User: The target is a bacteriocin from Enterococcus: MVQAEVHADTVTDSKNEIRITEQMPRSGGVILDDSGKVIGTTDPSLITDVPLESRGSVHIHRGHWTYGTHSWPVMPIGQKRAWSNFNHYDKFHYATAVVGGRRYTAYADRNMYAYATVVGDSKHTGLAYYGWW
The starting design is a nanobody: QVQLQESGGGLVQPGGSLRLSCAASGFTINDYLMNWVRQAPGEGREWVSSIIPNSDSTYYADSVKGRFTIARDNVKNTLYLLMDSLKSDDTAVYYCARFDQDEDFGRLRVSSWGQGTQVTVSS

Predicted starting complex, target first:
């Protein structure tokens, strides 16, 4: 998928009454290019200028999400690792990482990290997602 | 076409038991994240339980842990929720739901759910 901007499952809702299809699971995510720059997101607030160990670290309401990619050259095909680590303090949740056709989803009970990592061909963008019920 | 049909709800006394069923057609339930979700009168929807695709791993809301059991019968293509030690707070419409992952994306979305089955626990 090549989407410059991807919207979260935030279809407009009037209050606490959210249609089950649109609300469950709640989610967000980013698409990262070869250099680890975010080139697509479900919400601009998910992009952080954290220059340290990961490409992004975001405190979302009642949770913490980190994501990133790392690429390294190898003959004949370079490798890329993508990761998504998500902890929702109150809800059952998931994290997903994608590189090309390789995808991994991890699940966790509230207040535990779901850790997803995948390695694939560095030609592909990295994708990182999180969601909760 | 994909269809989910819940059954097994009813009126039960506190402390009683029920087994809900969700007959699935048009897809193989073992290949998808399958869930129970409930909605009590005047409240929003509450996730109850999930069973992981191609796995025996199960997860439960705190409010039902130890009392409810989600199960999958791949031969009958049917999802179950075994409810024990029912309380008045369990009164709700219970929905069976299938979640899909985007083919090119890692996002999970609800793709199908049934009409629901009413569970009433009279105090």
């Amino acid at each position: 998928m090549v989407q410059a901007e991807v919207h979260a499952d935030t279809v407009t809702d009037s209050k606490n009454e959210i249609r089950i299809t649109e609300q469950m699971p709640r989610s967000g995510g980013v698409i990262l290019d070869d250099s680890g720059k975010v080139i697509g997101t479900t919400d601009p607030s998910l992009i952080t200028d954290v220059p340290l160990e990961s490409r992004g670290s975001v405190h979302i309401h009642r949770g913490h999400w980190t994501y990133g990619t790392h690429s390294w050259p190898v003959m004949p095909i370079g490798q890329k690792r993508a990761w998504s680590n998500f902890n929702h303090y109150d809800k059952f949740h998931y994290a997903t990482a994608v590189v090309g056709g390789r995808r991994y989803t991890a699940y966790a009970d509230r207040n535990m990290y779901a850790y997803a990592t995948v390695v694939g061909d560095s030609k592909h963008t990295g994708l990182a997602y999180y969601g909760w019920w | 076409q994909v269809q989910l049909q819940e059954s097994g709800g009813g009126l039960v006394q506190p402390g009683g038991s029920l087994r809900l069923s969700c007959a699935a057609s048009g897809f193989t339930i073992n290949d998808y994240l399958m869930n129970w979700v409930r909605q009590a009168p005047g409240e929003g929807r509450e996730w109850v339980s999930s069973i992981i695709p191609n796995s025996d791993s199960t997860y439960y809301a705190d409010s039902v842990k130890g009392r409810f059991t989600i199960a999958r019968d791949n031969v009958k293509n049917t999802l179950y929720l075994l409810m024990d030690s029912l309380k008045s707070d369990d009164t709700a419409v219970y929905y069976c739901a299938r979640f899909d992952q985007d083919e090119d994306f890692g996002r999970l979305r609800v793709s199908s759910w049934g009409q629901g089955t009413q569970v009433t626990v009279s105090s």
How does it sit on the target?

Advisor: All structures and outcomes here are computed, not measured. Numbering runs sequentially along each chain, without an antibody scheme.

The binder's CDR3 lies against the target's strands, hydrogen bonding to target Tyr94, Thr96, Arg103 and Thr105, largely through its own backbone. Binder Leu33, Trp47, Ser50, Ile52, Tyr59, Phe99 and Leu108 cover an aromatic patch that includes target Phe92, Tyr107 and Trp133. Framework Asp62 and Lys65 form salt bridges with target Arg110 and Asp109.

User: If Glu103 to Ile and Gly106 to Pro go into the binder, is the complex more or less stable?

Advisor: Less stable, by prediction. Both original CDR3 residues make backbone hydrogen bonds, Glu103 to target Arg103 and Gly106 to target Thr96. The variant has no reliable pose. Proline may restrict the loop's shape, though either mutation could be responsible.

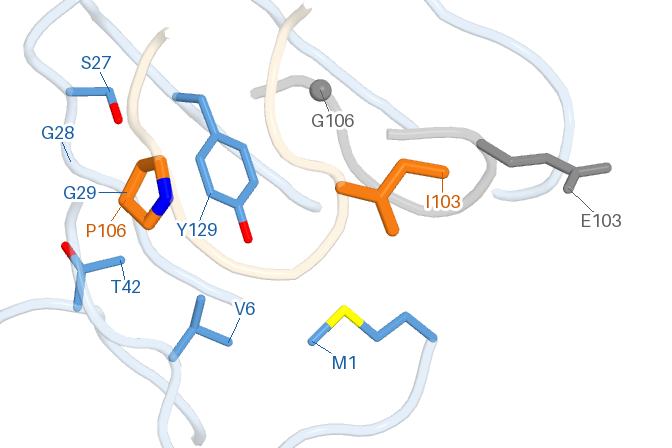
Gly106 to Pro and Glu103 to Ile are overlaid on the earlier pose near target Ser27 and Tyr129, with old side chains gray, new ones orange and target residues blue. Each close-up shows one of several predicted models, with close polar atoms joined by dashes; the text counts only contacts that most of the models share.

User: True or false: Leu33 to Pro with Leu108 to Ile strengthens binding.

Advisor: False; predicted binding gets far weaker. Leu33 in CDR1 and Leu108 in CDR3 both rest against target Tyr107 and Trp133, and Leu108 also holds target Tyr94. The variant cannot be placed confidently, but proline and a beta-branched isoleucine may fit this aromatic surface poorly.

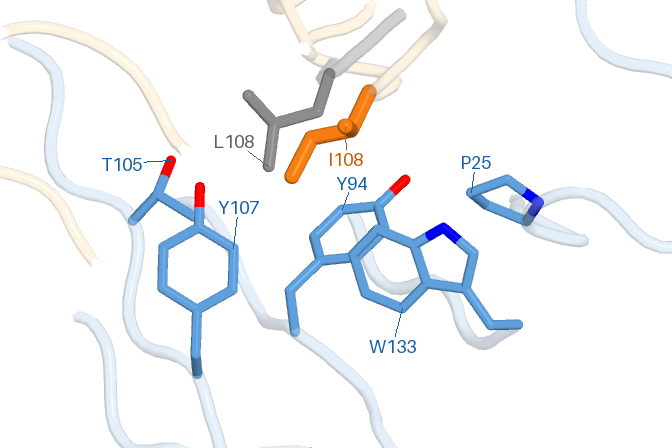
Leu108 to Ile is shown beside target Tyr94, Tyr107 and Trp133.

User: Is Ser50 to Asp with Val110 to Ile an upgrade?

Advisor: No, a large predicted downgrade. Ser50 in CDR2 sits against target Phe92, and Val110 in CDR3 against target Met24. The new contacts are uncertain, though burying a carboxylate beside a phenyl ring is a plausible cost.

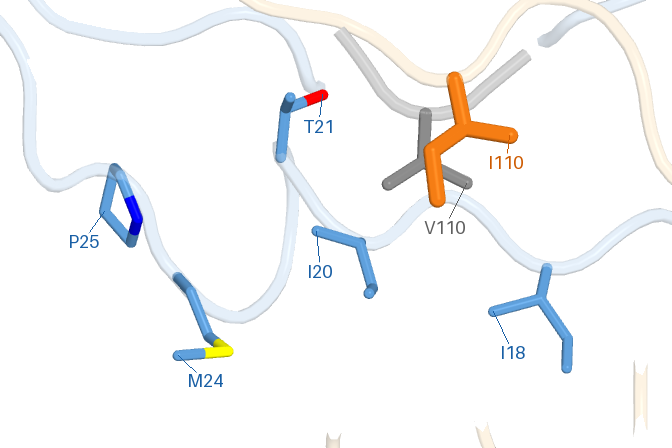
Val110 to Ile is shown near target Met24 and Pro25.

User: Is Ser50 to Asp with Phe105 to Tyr predicted to strengthen or weaken binding?

Advisor: To weaken it greatly. Phe105 in CDR3 lies against target Ile31, Leu127 and Tyr129, and no dependable pose shows where tyrosine goes. Two large losses sharing Asp50 cast suspicion on that charge, although neither tests it alone.

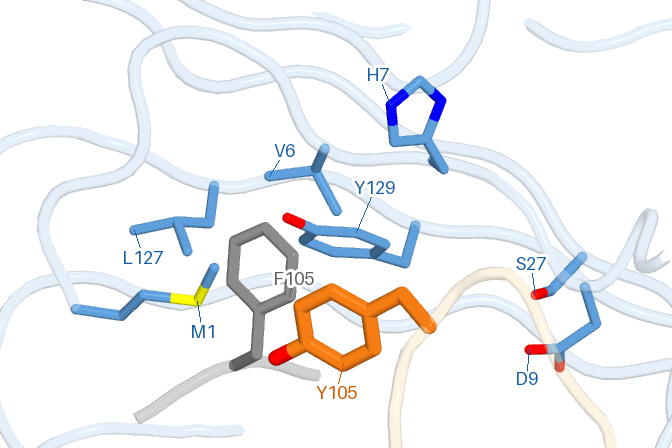
Phe105 to Tyr is overlaid on the earlier pose near target Leu127 and Tyr129.

User: Where does Ile52 to Ala with Arg109 to Ala land relative to the working design?

Advisor: Below it in predicted binding. Ile52 in CDR2 leans on target Tyr107, whereas alanine keeps no consistent contact, and the pose shifts. Arg109 in CDR3 only grazes target His7 and Met24, and alanine still grazes Met24, so lost hydrophobic packing at binder position 52 seems the likelier cause.

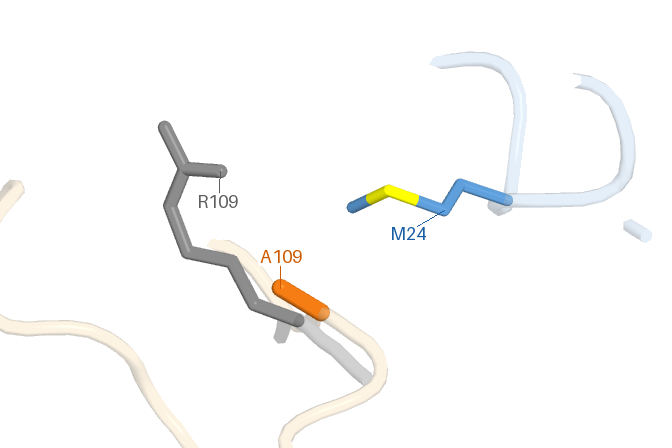
Arg109 to Ala is shown near target Met24, with the old binder overlaid on the new pose.

User: What do Ile52 to Arg and Arg107 to Leu do to affinity?

Advisor: They lower predicted affinity sharply. One puts a long, charged side chain where isoleucine meets target Tyr107, and the other removes a CDR3 arginine lying against target Ser27. Both may mismatch their surroundings in polarity, but there is no trustworthy pose to confirm it.

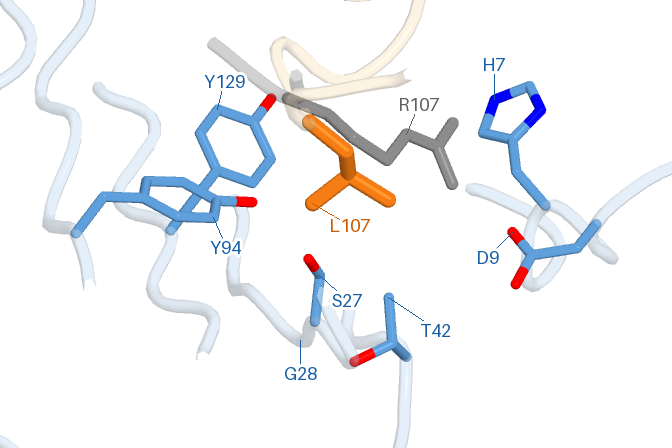
Arg107 to Leu is shown near target Ser27, Tyr94 and Tyr129.

User: With Asp104 to Ser and Gly106 to Asp, is the complex more or less stable?

Advisor: Far less stable, as modelled. Asp104 in CDR3 merely brushes target Leu127, while the Gly106 backbone bonds to target Thr96. The variant's placement is unresolved. A second loss involving Gly106 suggests that the loop needs its small size or backbone freedom.

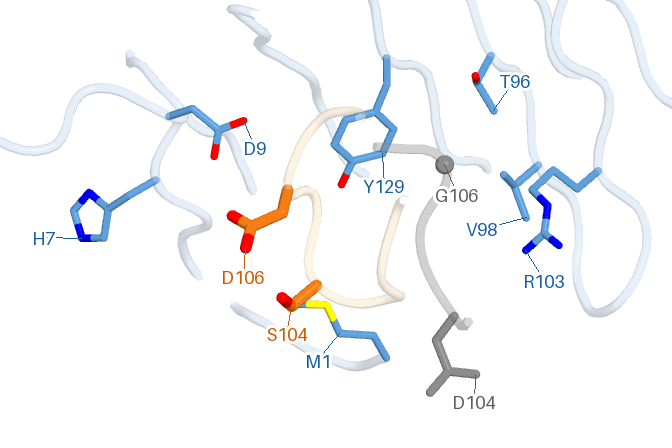
Gly106 to Asp and Asp104 to Ser are overlaid on the earlier pose near target Thr96, Val98 and Arg103.

User: True or false: Ile52 to Leu with Glu103 to Asp strengthens binding.

Advisor: False; predicted binding is essentially unchanged. Leucine still meets target Tyr107, and aspartate keeps the backbone bond to target Arg103, as suits two conservative swaps. Binder Tyr59 loses target Tyr107 and binder Gln101 its bond to target Thr96, without evident net cost. The starting sequence remains the working design.

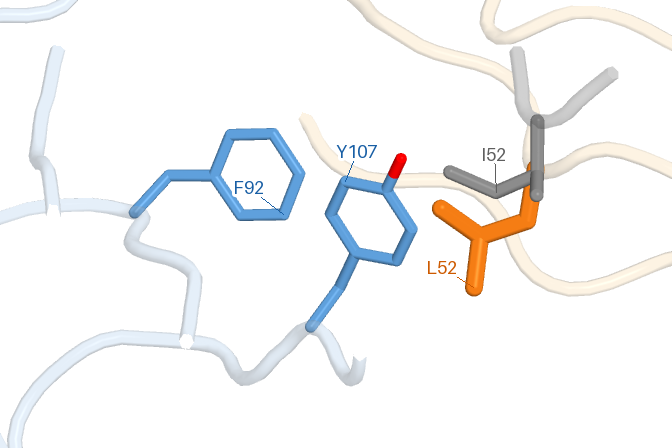
Ile52 to Leu is shown beside target Phe92 and Tyr107.

User: Is Ser50 to Val with Asp56 to Pro an upgrade?

Advisor: Yes, a predicted upgrade, and both mutations enter the working design. Valine meets target Phe92 as serine does, neither residue at binder position 56 has a lasting target contact, and binder Tyr59 loses target Tyr107. These contacts do not explain the gain. Valine may suit the nonpolar ring, or proline may steady CDR2.

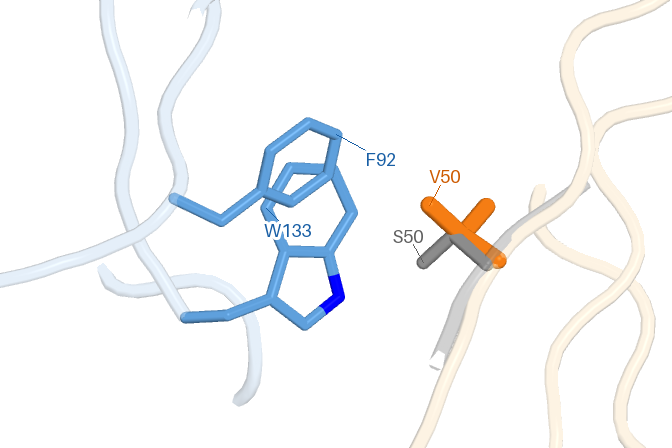
Ser50 to Val is shown beside target Phe92 and Trp133.

User: Is Asn35 to Met with Gly106 to Leu predicted to strengthen or weaken binding?

Advisor: To weaken it greatly. In CDR1, Met35 presses on target Trp133, which asparagine only skims. Leu106 meets target Val98 and Tyr129, where glycine lightly touches target Thr96, Arg103 and Tyr129. However, the binder shifts: its Tyr59 gains target Ala108, while its Trp47 and Leu108 lose target Met24 and Pro25, respectively. The added bulk may buy local packing at the expense of overall fit.

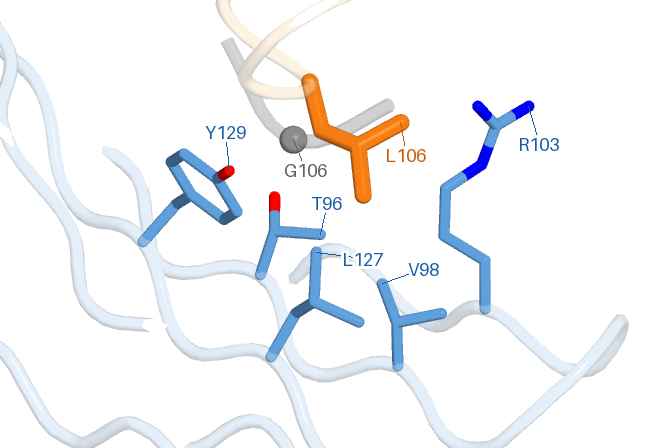
Gly106 to Leu is shown near target Thr96, Val98 and Tyr129.

User: What do Asn35 to Ser and Phe99 to Tyr do to affinity?

Advisor: They raise predicted affinity, and both carry forward. Tyr99 in CDR3 keeps the ring's contacts with target Pro25 and Trp133 and adds a hydrogen bond to Trp133. Ser35 gives up asparagine's faint contact with that tryptophan. The new bond is a plausible reason, though serine may contribute.

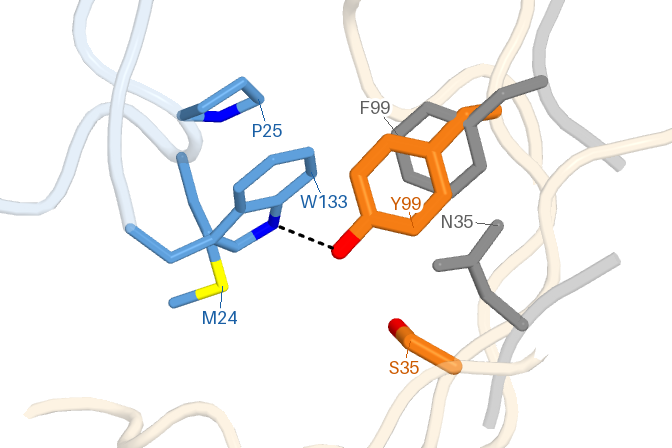
Phe99 to Tyr and Asn35 to Ser are shown near target Met24, Pro25 and Trp133.

User: Where does Gln101 to Leu with Val110 to Ala land relative to the working design?

Advisor: Below it, by prediction. Gln101 in CDR3 hydrogen bonds to target Thr96, Arg103 and Thr105. Leucine still lies against Arg103 but loses those bonds. Binder position 110 only brushes target Met24 either way, so the missing amide probably matters more.

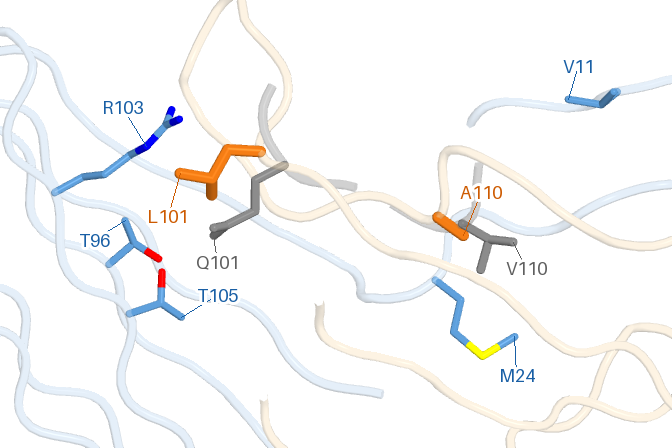
Gln101 to Leu and Val110 to Ala are shown with target Met24, Thr96, Arg103 and Thr105.

User: If Ile52 to Tyr and Tyr59 to Phe go in, is the complex more or less stable?

Advisor: Much less stable, the prediction says. Ile52 contacts target Tyr107, and Tyr59, also in CDR2, contacts target Phe92 and Asp109. No convincing pose emerges for the variant. A ring may be too bulky at position 52, or the hydroxyl at 59 may matter.

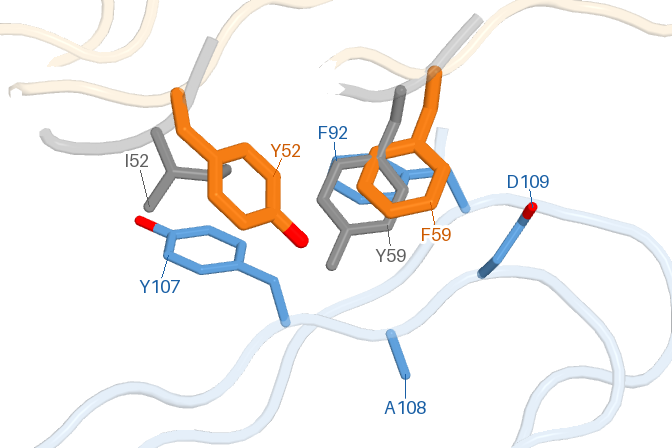
Tyr59 to Phe and Ile52 to Tyr are shown near target Phe92, Tyr107 and Asp109.

User: True or false: Tyr99 to Phe with Arg109 to Ile strengthens binding.

Advisor: False; modelled binding gets weaker. Phe99 stays against target Pro25 and Trp133 but loses the hydrogen bond. Binder position 109 trades a glancing contact with target Met24 for one with Val11, and binder Gln101 loses its bond to target Thr96. This supports a role for the Tyr99 hydroxyl without isolating it.

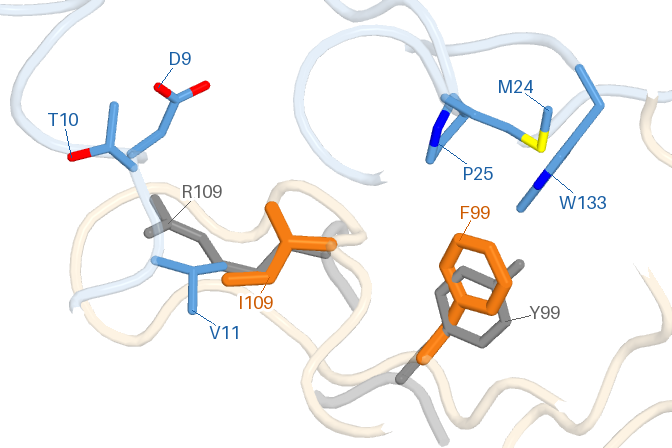
Tyr99 to Phe and Arg109 to Ile are shown with target Val11, Met24, Pro25 and Trp133.

User: Is Val50 to Ser with Phe105 to Asp an upgrade?

Advisor: Yes, a computed upgrade, and both are kept. Serine, like valine, rests on target Phe92. Asp105 gives up phenylalanine's packing against target Ile31, Leu127 and Tyr129, and just grazes Tyr129. The pose shifts, and binder Tyr59 regains target Tyr107. The local contacts do not explain the gain, though shedding the ring may let the binder settle better elsewhere.

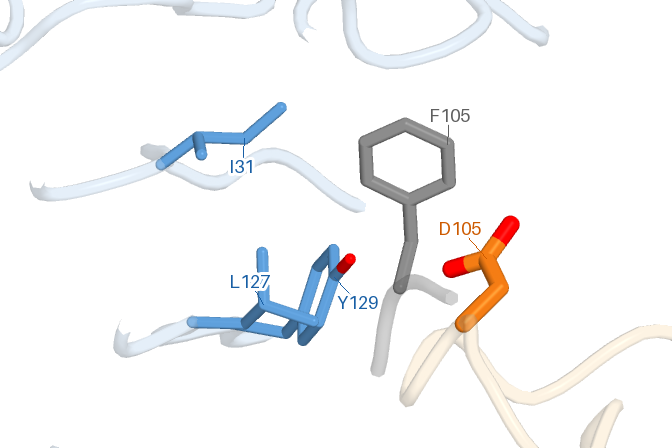
Phe105 to Asp is shown near target Ile31, Leu127 and Tyr129.

User: Which design is best overall, and what does this target want?

Advisor: The best is predicted to bind far better than the start, with a confidently modelled interface. It carries Asn35 to Ser, Asp56 to Pro, Phe99 to Tyr and Phe105 to Asp: QVQLQESGGGLVQPGGSLRLSCAASGFTINDYLMSWVRQAPGEGREWVSSIIPNSPSTYYADSVKGRFTIARDNVKNTLYLLMDSLKSDDTAVYYCARYDQDEDDGRLRVSSWGQGTQVTVSS

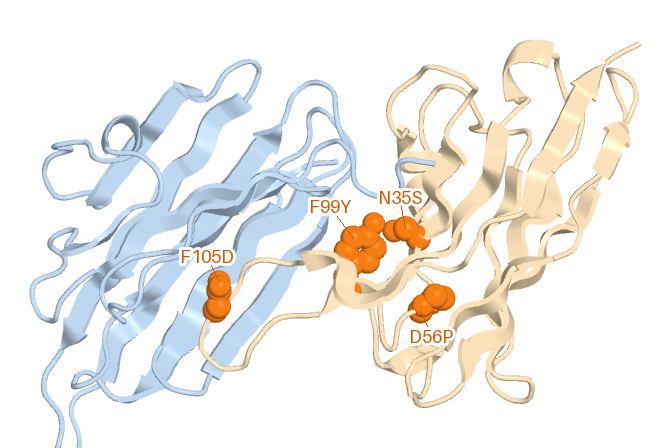
The whole final complex is shown with the target pale blue, the binder pale orange and side chains that differ from the start as orange spheres.

The predictions favor hydrophobic and aromatic cover for target Phe92, Tyr107 and Trp133, supplied by binder Leu33, Trp47, Tyr59, Leu108 and a medium aliphatic residue, Ile or Leu, at 52. They also favor hydrogen bonding side chains, with binder Tyr99 at target Trp133 and binder Gln101 at target Thr96 and Thr105.

The backbones of binder Asp102, Gly106 and Leu108 hold the target's strands. Binder Arg107 lies along target Ile18, Arg19, Ser27 and Tyr129, while binder Asp62 and Lys65 keep their salt bridges. Position 50 in the binder accepts Ser or Val, and 105 needs no ring.

Because the mutations come in pairs, individual preferences remain inferences. Within that limit, the predictions disfavor binders with Asp at 50, a tiny, charged or aromatic residue at 52, Leu at 101, Pro33 combined with Ile108, or Pro, Asp or Leu in place of Gly106.